# Mutating an antibody Fv against glycine cleavage system H protein

The Fv covers a patch of strands and helices on glycine cleavage system H protein from Saccharomycetales, where acidic side chains lie among isoleucines, glutamines and a phenylalanine. At the start, the VH loops make nearly all the contacts.

Target: MFTRSFFKLTTSTTTTTIPKNRINFINLIRLQSTFKLNNNSIVSNYSKSPILKFTNEHEWISIHPDGTGFIGITNYASDALGDATFIELPIQQIGEEIKNGETISSVESVKSASDIYSPVDGKIIEVNEKLDDSPDLINSDPMGDGWIVKIKIDNNDPTLNDLMDVDSYKTFVENSDH

Starting Fv: VH: EVQLVESGGGLVQPKGSLKLSCAASGFTFRQYGMNWVRQAPGKGLEWVARIENKRRSYVTYYADSVKDRFTISRDDSQSMLYLQMNNLKTEDTAMYYCVREYKAYWGQGTSVTVSS VL: DIQMTQSPASLSASVGETVTITCRASGNIEDFLAWFQQKQGKSPQLLVYNADTLVDGVPSRFSGSGSGTQYSLKINSLQPEDFGSYYCQHYQGKSYTFGGGTKLEIK

Structure prediction before any mutation:
């Protein structure tokens, strides 16, 4: 166990933070409108041609032409997490390489704590310092001003094709909530 | 607003000891690496020491000029950074600054004079 | 430890001129380089980090550039408030050493 939230866990990270039936109803309504980047955010406005991808751990990455990726958690994950109270940012890992699937951050809420995994190989280049004082941005704007980490990636990395596009992610979430 | 307030400077004789403190506010102290930087009168900036955060196991690093004489430490519960200075030399005379890593916020400094 | 050689040590210039300050590292610092401005009697202030990223609120007439072992700070169209001392610092690895500084004086 390699996460700082290990000693705080009172529940499993798989299914125990919110009753599945209540989440299914709310998340179906939100699926119609919420798998987009917030148009008024630094992430959406960073370039004209972002590519949005998702993981099965409910991370998103917005990939930009200059090799910059913004990473955060989806609206679905934010709702399941509950109100964020603290986020551990990888401030001292800025400039270091990270591998796909490694823990890049963690989020604590009143309900639980969860690790956030890097969707890609890359170099950490910046963190969202606003989350230090305002972790609730994870809940209020998870796919915009609640971005967590900026990473430098190789846009030609073939493993980027292993990430889910929006339609695949919608299907994944719908099938998981049965 | 990030604030860093150094204290504990003063006049001390050679081979003496002094402990500097830095009180931090306006940010989550335990997330950030911390540094001491000094500036002798009329001279440039000299990095002295740094200490990593808890996620990085509080690892410490020192400039060769102070290694084995100075000890950097932190108390995350009180948001305090410390510099224990032992076996002081006249060349340690400087303004000492507390500096937060990541966008390098600086305190106002505390003055240390080492003189017989 | 990586040593930083900063030049020039002093520089005189007039308002409106463009100046360039350089830092050379004794080893590759992978763009982990910052530039600071220090006005007399005050604490240093960060201008640029990661070699070329301007801190919010710093005027766009400042720019950083370089890679590997060679880095520069350029100040276009100097203003009266730009005079003071400038320092580079690397933060690659364990030690975070400074350059020797550049005193920028009004001509």
């Amino acid at each position: 166990m390699f996460t700082r939230s290990f000693f705080k866990l009172t529940t499993s990270t798989t299914t125990t933070t919110i009753p599945k039936n209540r989440i299914n109803f709310i998340n179906l309504i939100r699926l119609q409108s919420t798998f987009k980047l917030n148009n008024n955010s630094i992430v959406s406005n960073y370039s004209k041609s972002p590519i949005l991808k998702f993981t099965n751990e409910h991370e998103w990455i917005s990939i930009h032409p200059d090799g910059t990726g913004f990473i955060g958690i989806t609206n679905y994950a934010s709702d399941a997490l509950g109100d964020a109270t603290f986020i551990e940012l990888p401030i001292q890992q800025i400039g270091e390489e990270i591998k796909n699937g490694e823990t890049i951050s963690s989020v604590e809420s009143v309900k639980s704590a969860s690790d956030i995994y890097s969707p890609v190989d890359g170099k950490i280049i910046e963190v969202n310092e606003k989350l230090d004082d305002s972790p609730d941005l994870i809940n209020s704007d998870p796919m915009g001003d609640g971005w967590i980490v900026k990473i430098k990636i190789d846009n030609n990395d073939p493993t980027l094709n292993d990430l889910m596009d929006v339609d695949s992610y919608k299907t994944f979430v719908e099938n998981s909530d049965h | 607003e990030v604030q860093l307030v150094e204290s504990g400077g003063g006049l001390v004789q050679p081979k003496g000891s002094l402990k500097l403190s830095c009180a931090a506010s306006g940010f989550t102290f335990r997330q950030y690496g911390m540094n001491w930087v000094r500036q002798a009168p009329g001279k440039g900036l000299e990095w002295v020491a740094r200490i990593e955060n808890k996620r990085r196991s509080y690892v410490t690093y020192y400039a060769d000029s102070v290694k084995d004489r100075f000890t950097i430490s932190r108390d995350d519960s009180q948001s305090m950074l410390y510099l224990q200075m032992n076996n002081l030399k006249t060349e340690d005379t400087a303004m000492y600054y507390c500096v937060r890593e990541y966008k390098a916020y600086w305190g106002q400094g505390t003055s240390v004079t080492v003189s017989s | 430890d990586i040593q930083m050689t900063q030049s020039p040590a002093s520089l005189s210039a007039s308002v409106g001129e463009t100046v360039t300050i350089t830092c050379r590292a004794s080893g590759n610092i992978e763009d982990f380089l910052a530039w600071f401005q220090q006005k007399q009697g005050k604490s240093p202030q960060l201008l640029v980090y990661n070699a070329d990223t301007l801190v919010d609120g710093v005027p766009s007439r400042f720019s950083g550039s370089g890679s590997g072992t060679q880095y520069s700070l350029k100040i276009n169209s100097l203003q009266p408030e730009d005079f003071g001392s400038y320092y580079c610092q690397h933060y690659q690895g364990k030690s975070y050493t400074f350059g020797g500084g550049t005193k920028l004086e009004i001509k």

All structures and changes in binding here are computed, with nothing measured at the bench. Numbering runs sequentially along each chain. Binder residues are labelled VH or VL, and unlabelled ones belong to the target. Each step is made from, and compared with, the working design, the best so far.

## Step 1. VH 56 and 100

With alanine in place of VH Arg56 (CDR-H2) and asparagine in place of VH Arg100 (CDR-H3), predicted affinity is far lower. VH Arg56 rests against Gln92 and forms a salt bridge with Glu96, while VH Arg100 pairs with Glu129. The variant cannot be placed reliably, but losing positive charge against this acidic surface is a plausible cause.

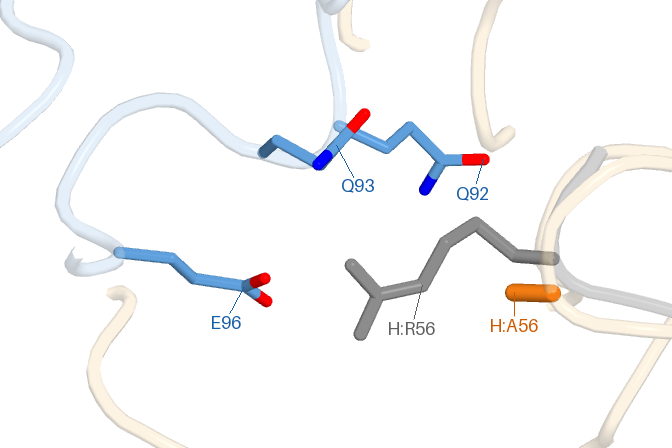
Alanine in place of VH Arg56, overlaid on the earlier pose near Gln92 and Glu96, with the old side chain gray, the new orange and the target blue. Here and below, any dashes link polar atoms that lie close in one sampled model; only those that persist from model to model count as bonds in the text.

## Step 2. VH 33 and 55

Aspartate in place of VH Gly33 (CDR-H1) and phenylalanine in place of VH Arg55 (CDR-H2) are expected to hurt badly. The glycine grazes Gln92, and the arginine lies against Glu88 and hydrogen-bonds to Gln93. No dependable pose emerges; the aspartate may crowd Gln92, and both mutations make the binder more negative.

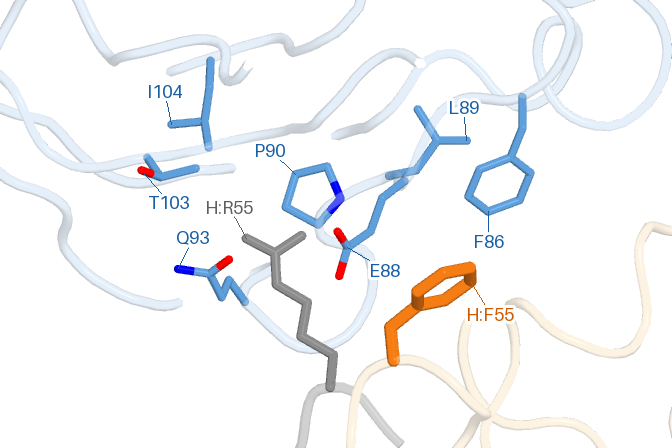
Phenylalanine in place of VH Arg55, near Glu88 and Gln93.

## Step 3. VH 31 and 55

Leucine in place of VH Gln31 (CDR-H1), with asparagine in place of VH Arg55, lowers predicted affinity. The glutamine sits against Phe86 and hydrogen-bonds to Asp132 and the backbone of Ile87 and Leu89. The new contacts are uncertain, but leucine's side chain cannot make those bonds, and asparagine may fall short of Gln93.

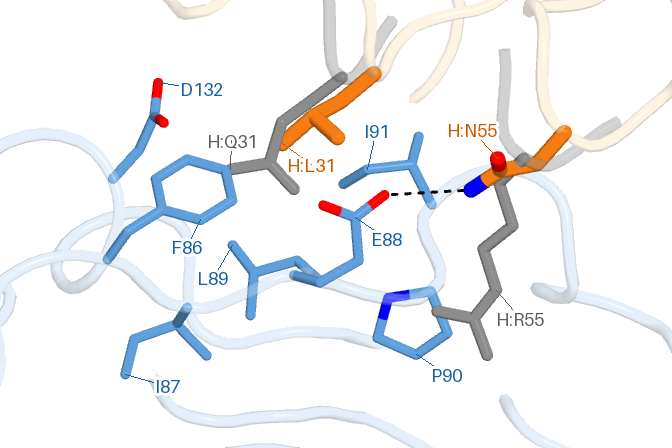
Leucine and asparagine in place of VH Gln31 and Arg55, near Phe86, Glu88 and Asp132.

## Step 4. VH 56 and VL 50

With lysine in place of VH Arg56 and tyrosine in place of VL Asn50 (CDR-L2), predicted affinity is far higher. Lysine keeps the Gln92 contact and Glu96 salt bridge. Tyrosine packs against Ile125, a strand residue that asparagine only brushes. VL Phe32 also gains packing with Ile125, and VL Tyr49 with Glu126, while VH Arg55 loses its packing with Glu88. Covering hydrophobic Ile125 is the likeliest benefit, though neither mutation is tested alone. Both are carried forward.

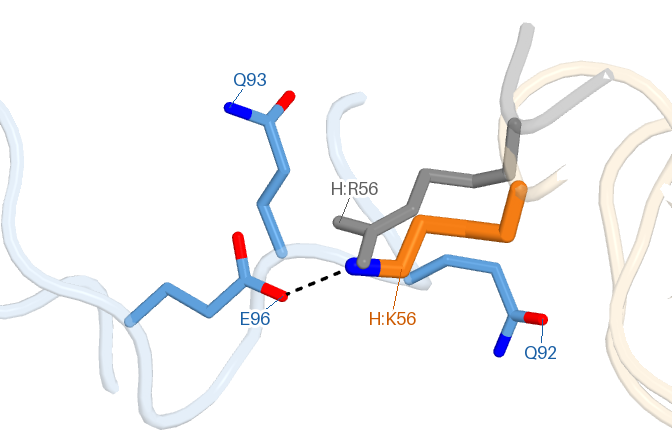
Lysine in place of VH Arg56, near Gln92 and Glu96.

## Step 5. VH 52 and 100

Leucine in place of VH Glu52 (CDR-H2) and asparagine in place of VH Arg100 sharply lower predicted affinity. The glutamate lies against Gln92, whereas the arginine now hardly reaches Glu129. With no trustworthy pose, a mismatch between leucine and polar Gln92 is only a guess, as is the cost of losing the arginine.

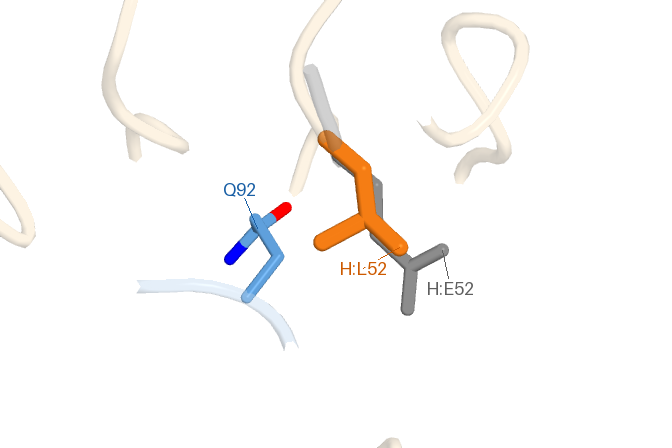
Leucine in place of VH Glu52, overlaid on the earlier pose beside Gln92.

## Step 6. VH 31, 52 and 103

Asparagine in place of VH Gln31, aspartate in place of VH Glu52 and arginine in place of VH Lys103 (CDR-H3) are expected to hurt greatly. The lysine pairs with Glu126 and leans on Glu129. The new arrangement is unresolved, but since each mutation preserves chemical type, geometry probably matters: shorter side chains may miss Gln92 and the backbone of Ile87 and Leu89.

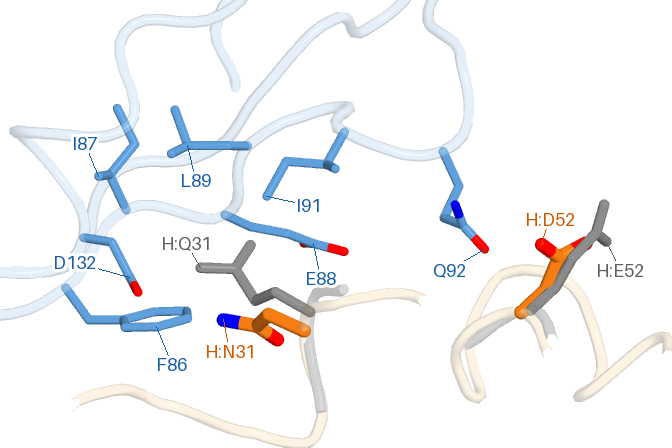
Asparagine and aspartate in place of VH Gln31 and Glu52, overlaid on the earlier pose near Ile87, Leu89 and Gln92.

## Step 7. VH 102 and VL 49

With lysine in place of both VH Tyr102 (CDR-H3) and VL Tyr49 (framework), predicted affinity is much lower. VH Tyr102 nestles among Ile91, Ile94, Glu126, Val127 and Glu129, hydrogen-bonding to the Val127 backbone. VL Tyr49 packs against and hydrogen-bonds to Glu126. The variant finds no convincing position, suggesting that complementary charge cannot replace this aromatic packing.

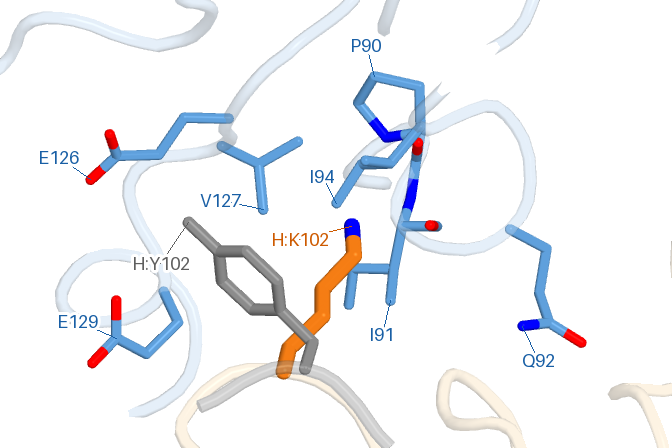
Lysine in place of VH Tyr102, overlaid on the earlier pose near Ile91, Ile94 and Val127.

## Step 8. VH 101 and VL 50

Phenylalanine in place of VH Glu101 (CDR-H3), with asparagine in place of VL Tyr50, is expected to hurt severely. The glutamate hydrogen-bonds to Gln92 and the tyrosine covers Ile125. Their replacements' contacts cannot be read with confidence; crowding at Gln92 or exposure of Ile125 could be responsible.

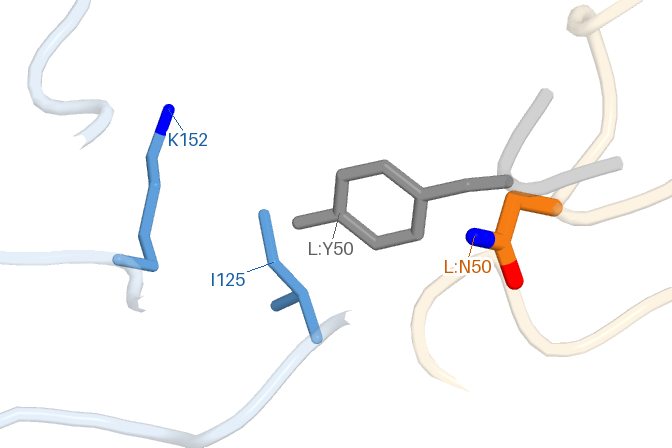
Asparagine in place of VL Tyr50, near Ile125 and Lys152.

## Step 9. VL 32 and 50

Tyrosine in place of VL Phe32 (CDR-L1) and tryptophan in place of VL Tyr50 give far lower predicted affinity. The phenylalanine fits against Ile94, Gly95, Lys123 and Ile125, sharing the last with VL Tyr50. The pose becomes unreliable, perhaps because this patch has little room for larger aromatics.

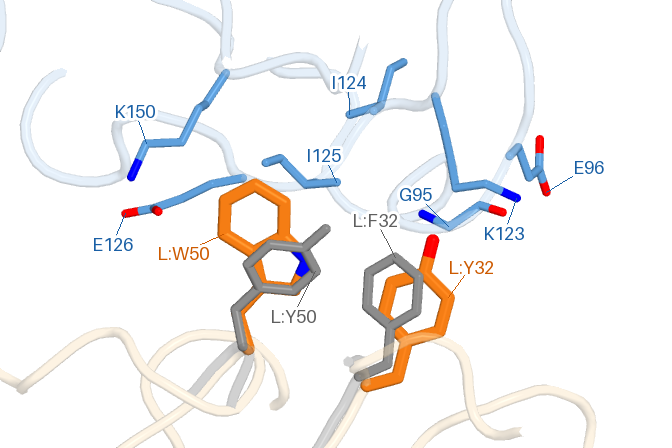
Tyrosine and tryptophan in place of VL Phe32 and Tyr50, overlaid on the earlier pose near Lys123 and Ile125.

## Step 10. VL 30 and 32

Glutamine in place of both VL Glu30 and VL Phe32, in CDR-L1, is expected to hurt greatly. The glutamate's salt bridge with Lys123 fades to a glancing contact, and the ring's broad packing shrinks to a touch on Gly95. VH Tyr102 and VL Tyr49 also stop packing against Glu126. A new hydrogen bond from VH Asn53 to Gln92 apparently cannot compensate.

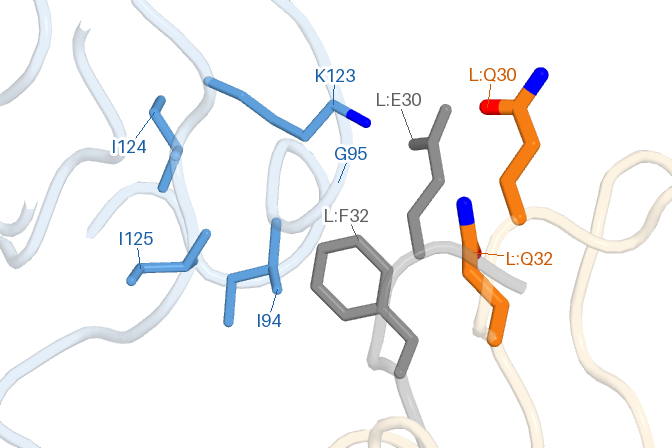
Glutamines in place of VL Glu30 and Phe32, near Gly95, Lys123 and Ile125.

## Step 11. VH 30 and 50, VL 50

With glutamine in place of VH Arg30 (CDR-H1), tyrosine in place of VH Arg50 (CDR-H2) and proline in place of VL Tyr50, predicted affinity is far lower. The VH positions only skim Phe86 and Gln92, respectively, before and after. Proline makes no lasting contact, VL Phe32 slips off Ile125, and VL Tyr49 loses its hydrogen bond to Glu126. VH Glu101 trades its hydrogen bond for packing with Ile91 and Gln92. Uncovering Ile125 seems the main cost.

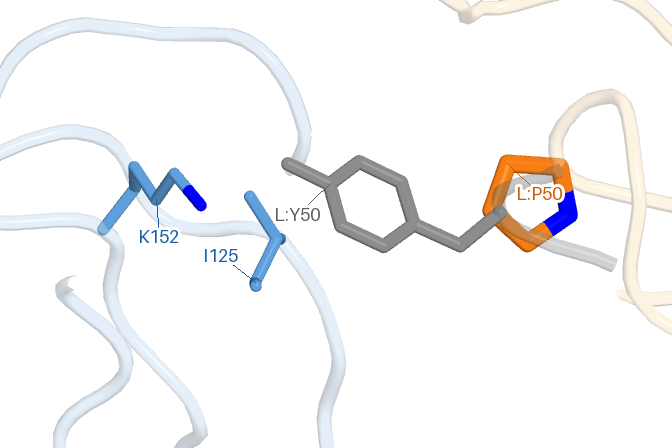
Proline in place of VL Tyr50, near Ile125 and Lys152.

## Step 12. VH 28 and 56, VL 50

Serine in place of VH Thr28 (CDR-H1), threonine in place of VH Lys56 and tryptophan in place of VL Tyr50 lower predicted affinity steeply. The original residues engage Asp132, Gln92 with Glu96, and Ile125, respectively. No clear binding mode remains, but threonine cannot form the salt bridge, and tryptophan may again be too bulky.

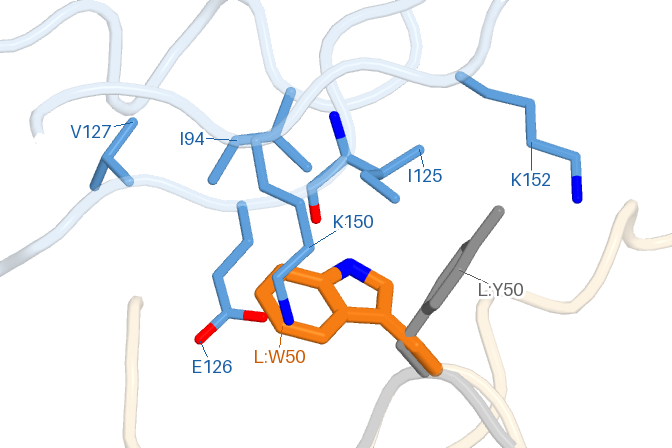
Tryptophan in place of VL Tyr50, overlaid on the earlier pose near Ile125 and Glu126.

## Step 13. VH 28 and 56

Histidine in place of VH Thr28 and arginine in place of VH Lys56 are expected to help. Histidine retains threonine's hydrogen bonds to helical Asp132, adds one to its backbone, and packs against both Asp132 and Phe86. Arginine keeps lysine's contacts, so the histidine ring is the more probable source of the gain. Although VH Lys103 loses its Glu126 salt bridge, both mutations join the working design.

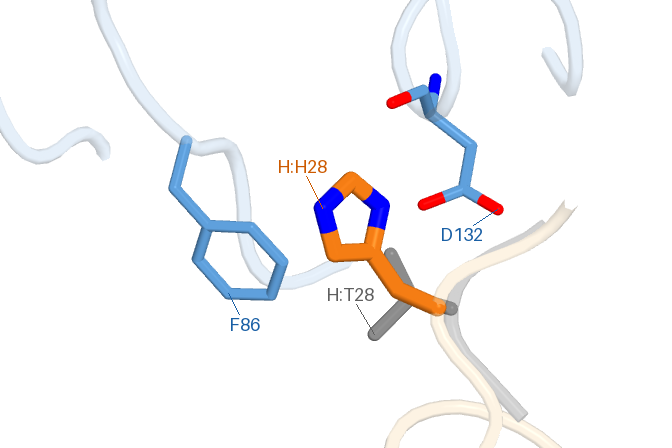
Histidine in place of VH Thr28, near Phe86 and Asp132.

## Step 14. VH 55 and 101, VL 49

Asparagine in place of VH Arg55, glycine in place of VH Glu101 and phenylalanine in place of VL Tyr49 give higher predicted affinity. Arginine's contacts with Glu88 and the Thr103 backbone give way to a hydrogen bond with Glu88. Glycine drops the bond to Gln92, but the VH Gly33 backbone gains one. Phenylalanine still packs against Glu126, without the hydrogen bond; VH Lys103 regains its salt bridge there as VH Tyr102 loses its packing. Removing a glutamate near an acidic surface may contribute, though the credit cannot be divided. All three are kept.

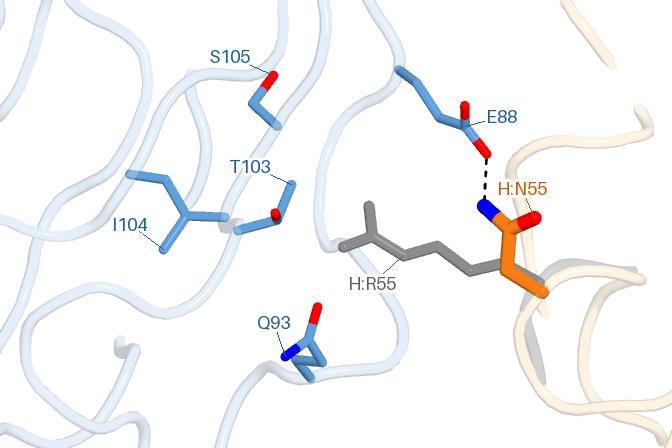
Asparagine in place of VH Arg55, near Glu88 and Thr103.

## Step 15. VH 28 and VL 50

Threonine in place of VH His28 and asparagine in place of VL Tyr50 are expected to hurt badly. Threonine still hydrogen-bonds to Asp132 but lacks the ring's packing there and on Phe86. Asparagine bonds to the Ile125 backbone instead of packing against the residue. Hydrogen bonds alone seem a poor substitute for these rings, and the working design stands.

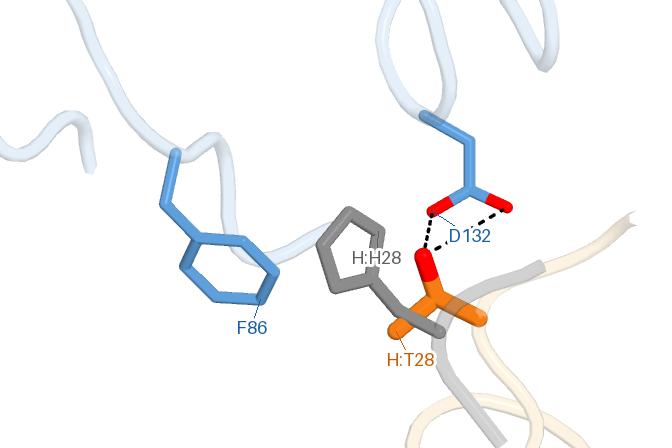
Threonine in place of VH His28, near Phe86 and Asp132.

## The resulting design

The best design comes from step 14, with predicted affinity far higher than at the start and a confidently modelled interface. It carries VH His28, Asn55 and Gly101, and VL Phe49 and Tyr50.

Final Fv: VH: EVQLVESGGGLVQPKGSLKLSCAASGFHFRQYGMNWVRQAPGKGLEWVARIENKNRSYVTYYADSVKDRFTISRDDSQSMLYLQMNNLKTEDTAMYYCVRGYKAYWGQGTSVTVSS VL: DIQMTQSPASLSASVGETVTITCRASGNIEDFLAWFQQKQGKSPQLLVFYADTLVDGVPSRFSGSGSGTQYSLKINSLQPEDFGSYYCQHYQGKSYTFGGGTKLEIK

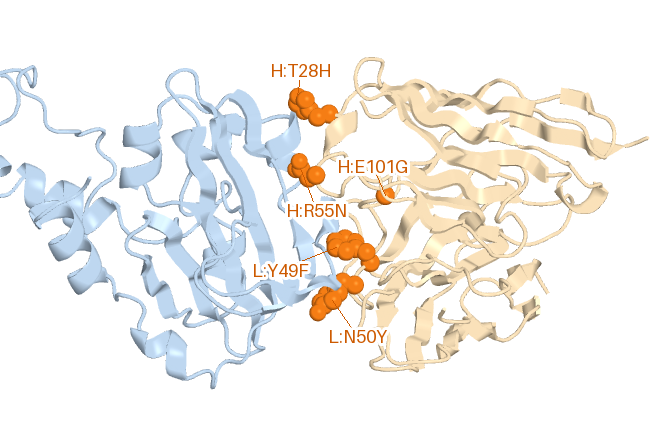
The final complex, with the target pale blue, the binder pale orange and side chains that differ from the start as orange spheres.

## What this target wants

The predictions favor rings over the target's hydrophobic residues: VH Tyr102 at Ile91, Ile94 and Val127, VL Phe32 and VL Tyr50 around Ile125, and VH His28 at Phe86. Around these they favor matched charges, with VH 56, 100 and 103 basic opposite Glu96, Glu129 and Glu126, and VL 30 acidic opposite Lys123. VH Gln31 supplies hydrogen bonds to the target's backbone, while VH Gly33, Glu52 and Asn53 meet Gln92. VH 55 need not be charged, nor VH 101 carry a side chain.

Because the mutations come in groups, these preferences are inferences. The modelled results argue against shortening VH 31 and 52, stripping salt bridges, enlarging the rings around Ile125, or trading interface aromatics for polar or charged side chains.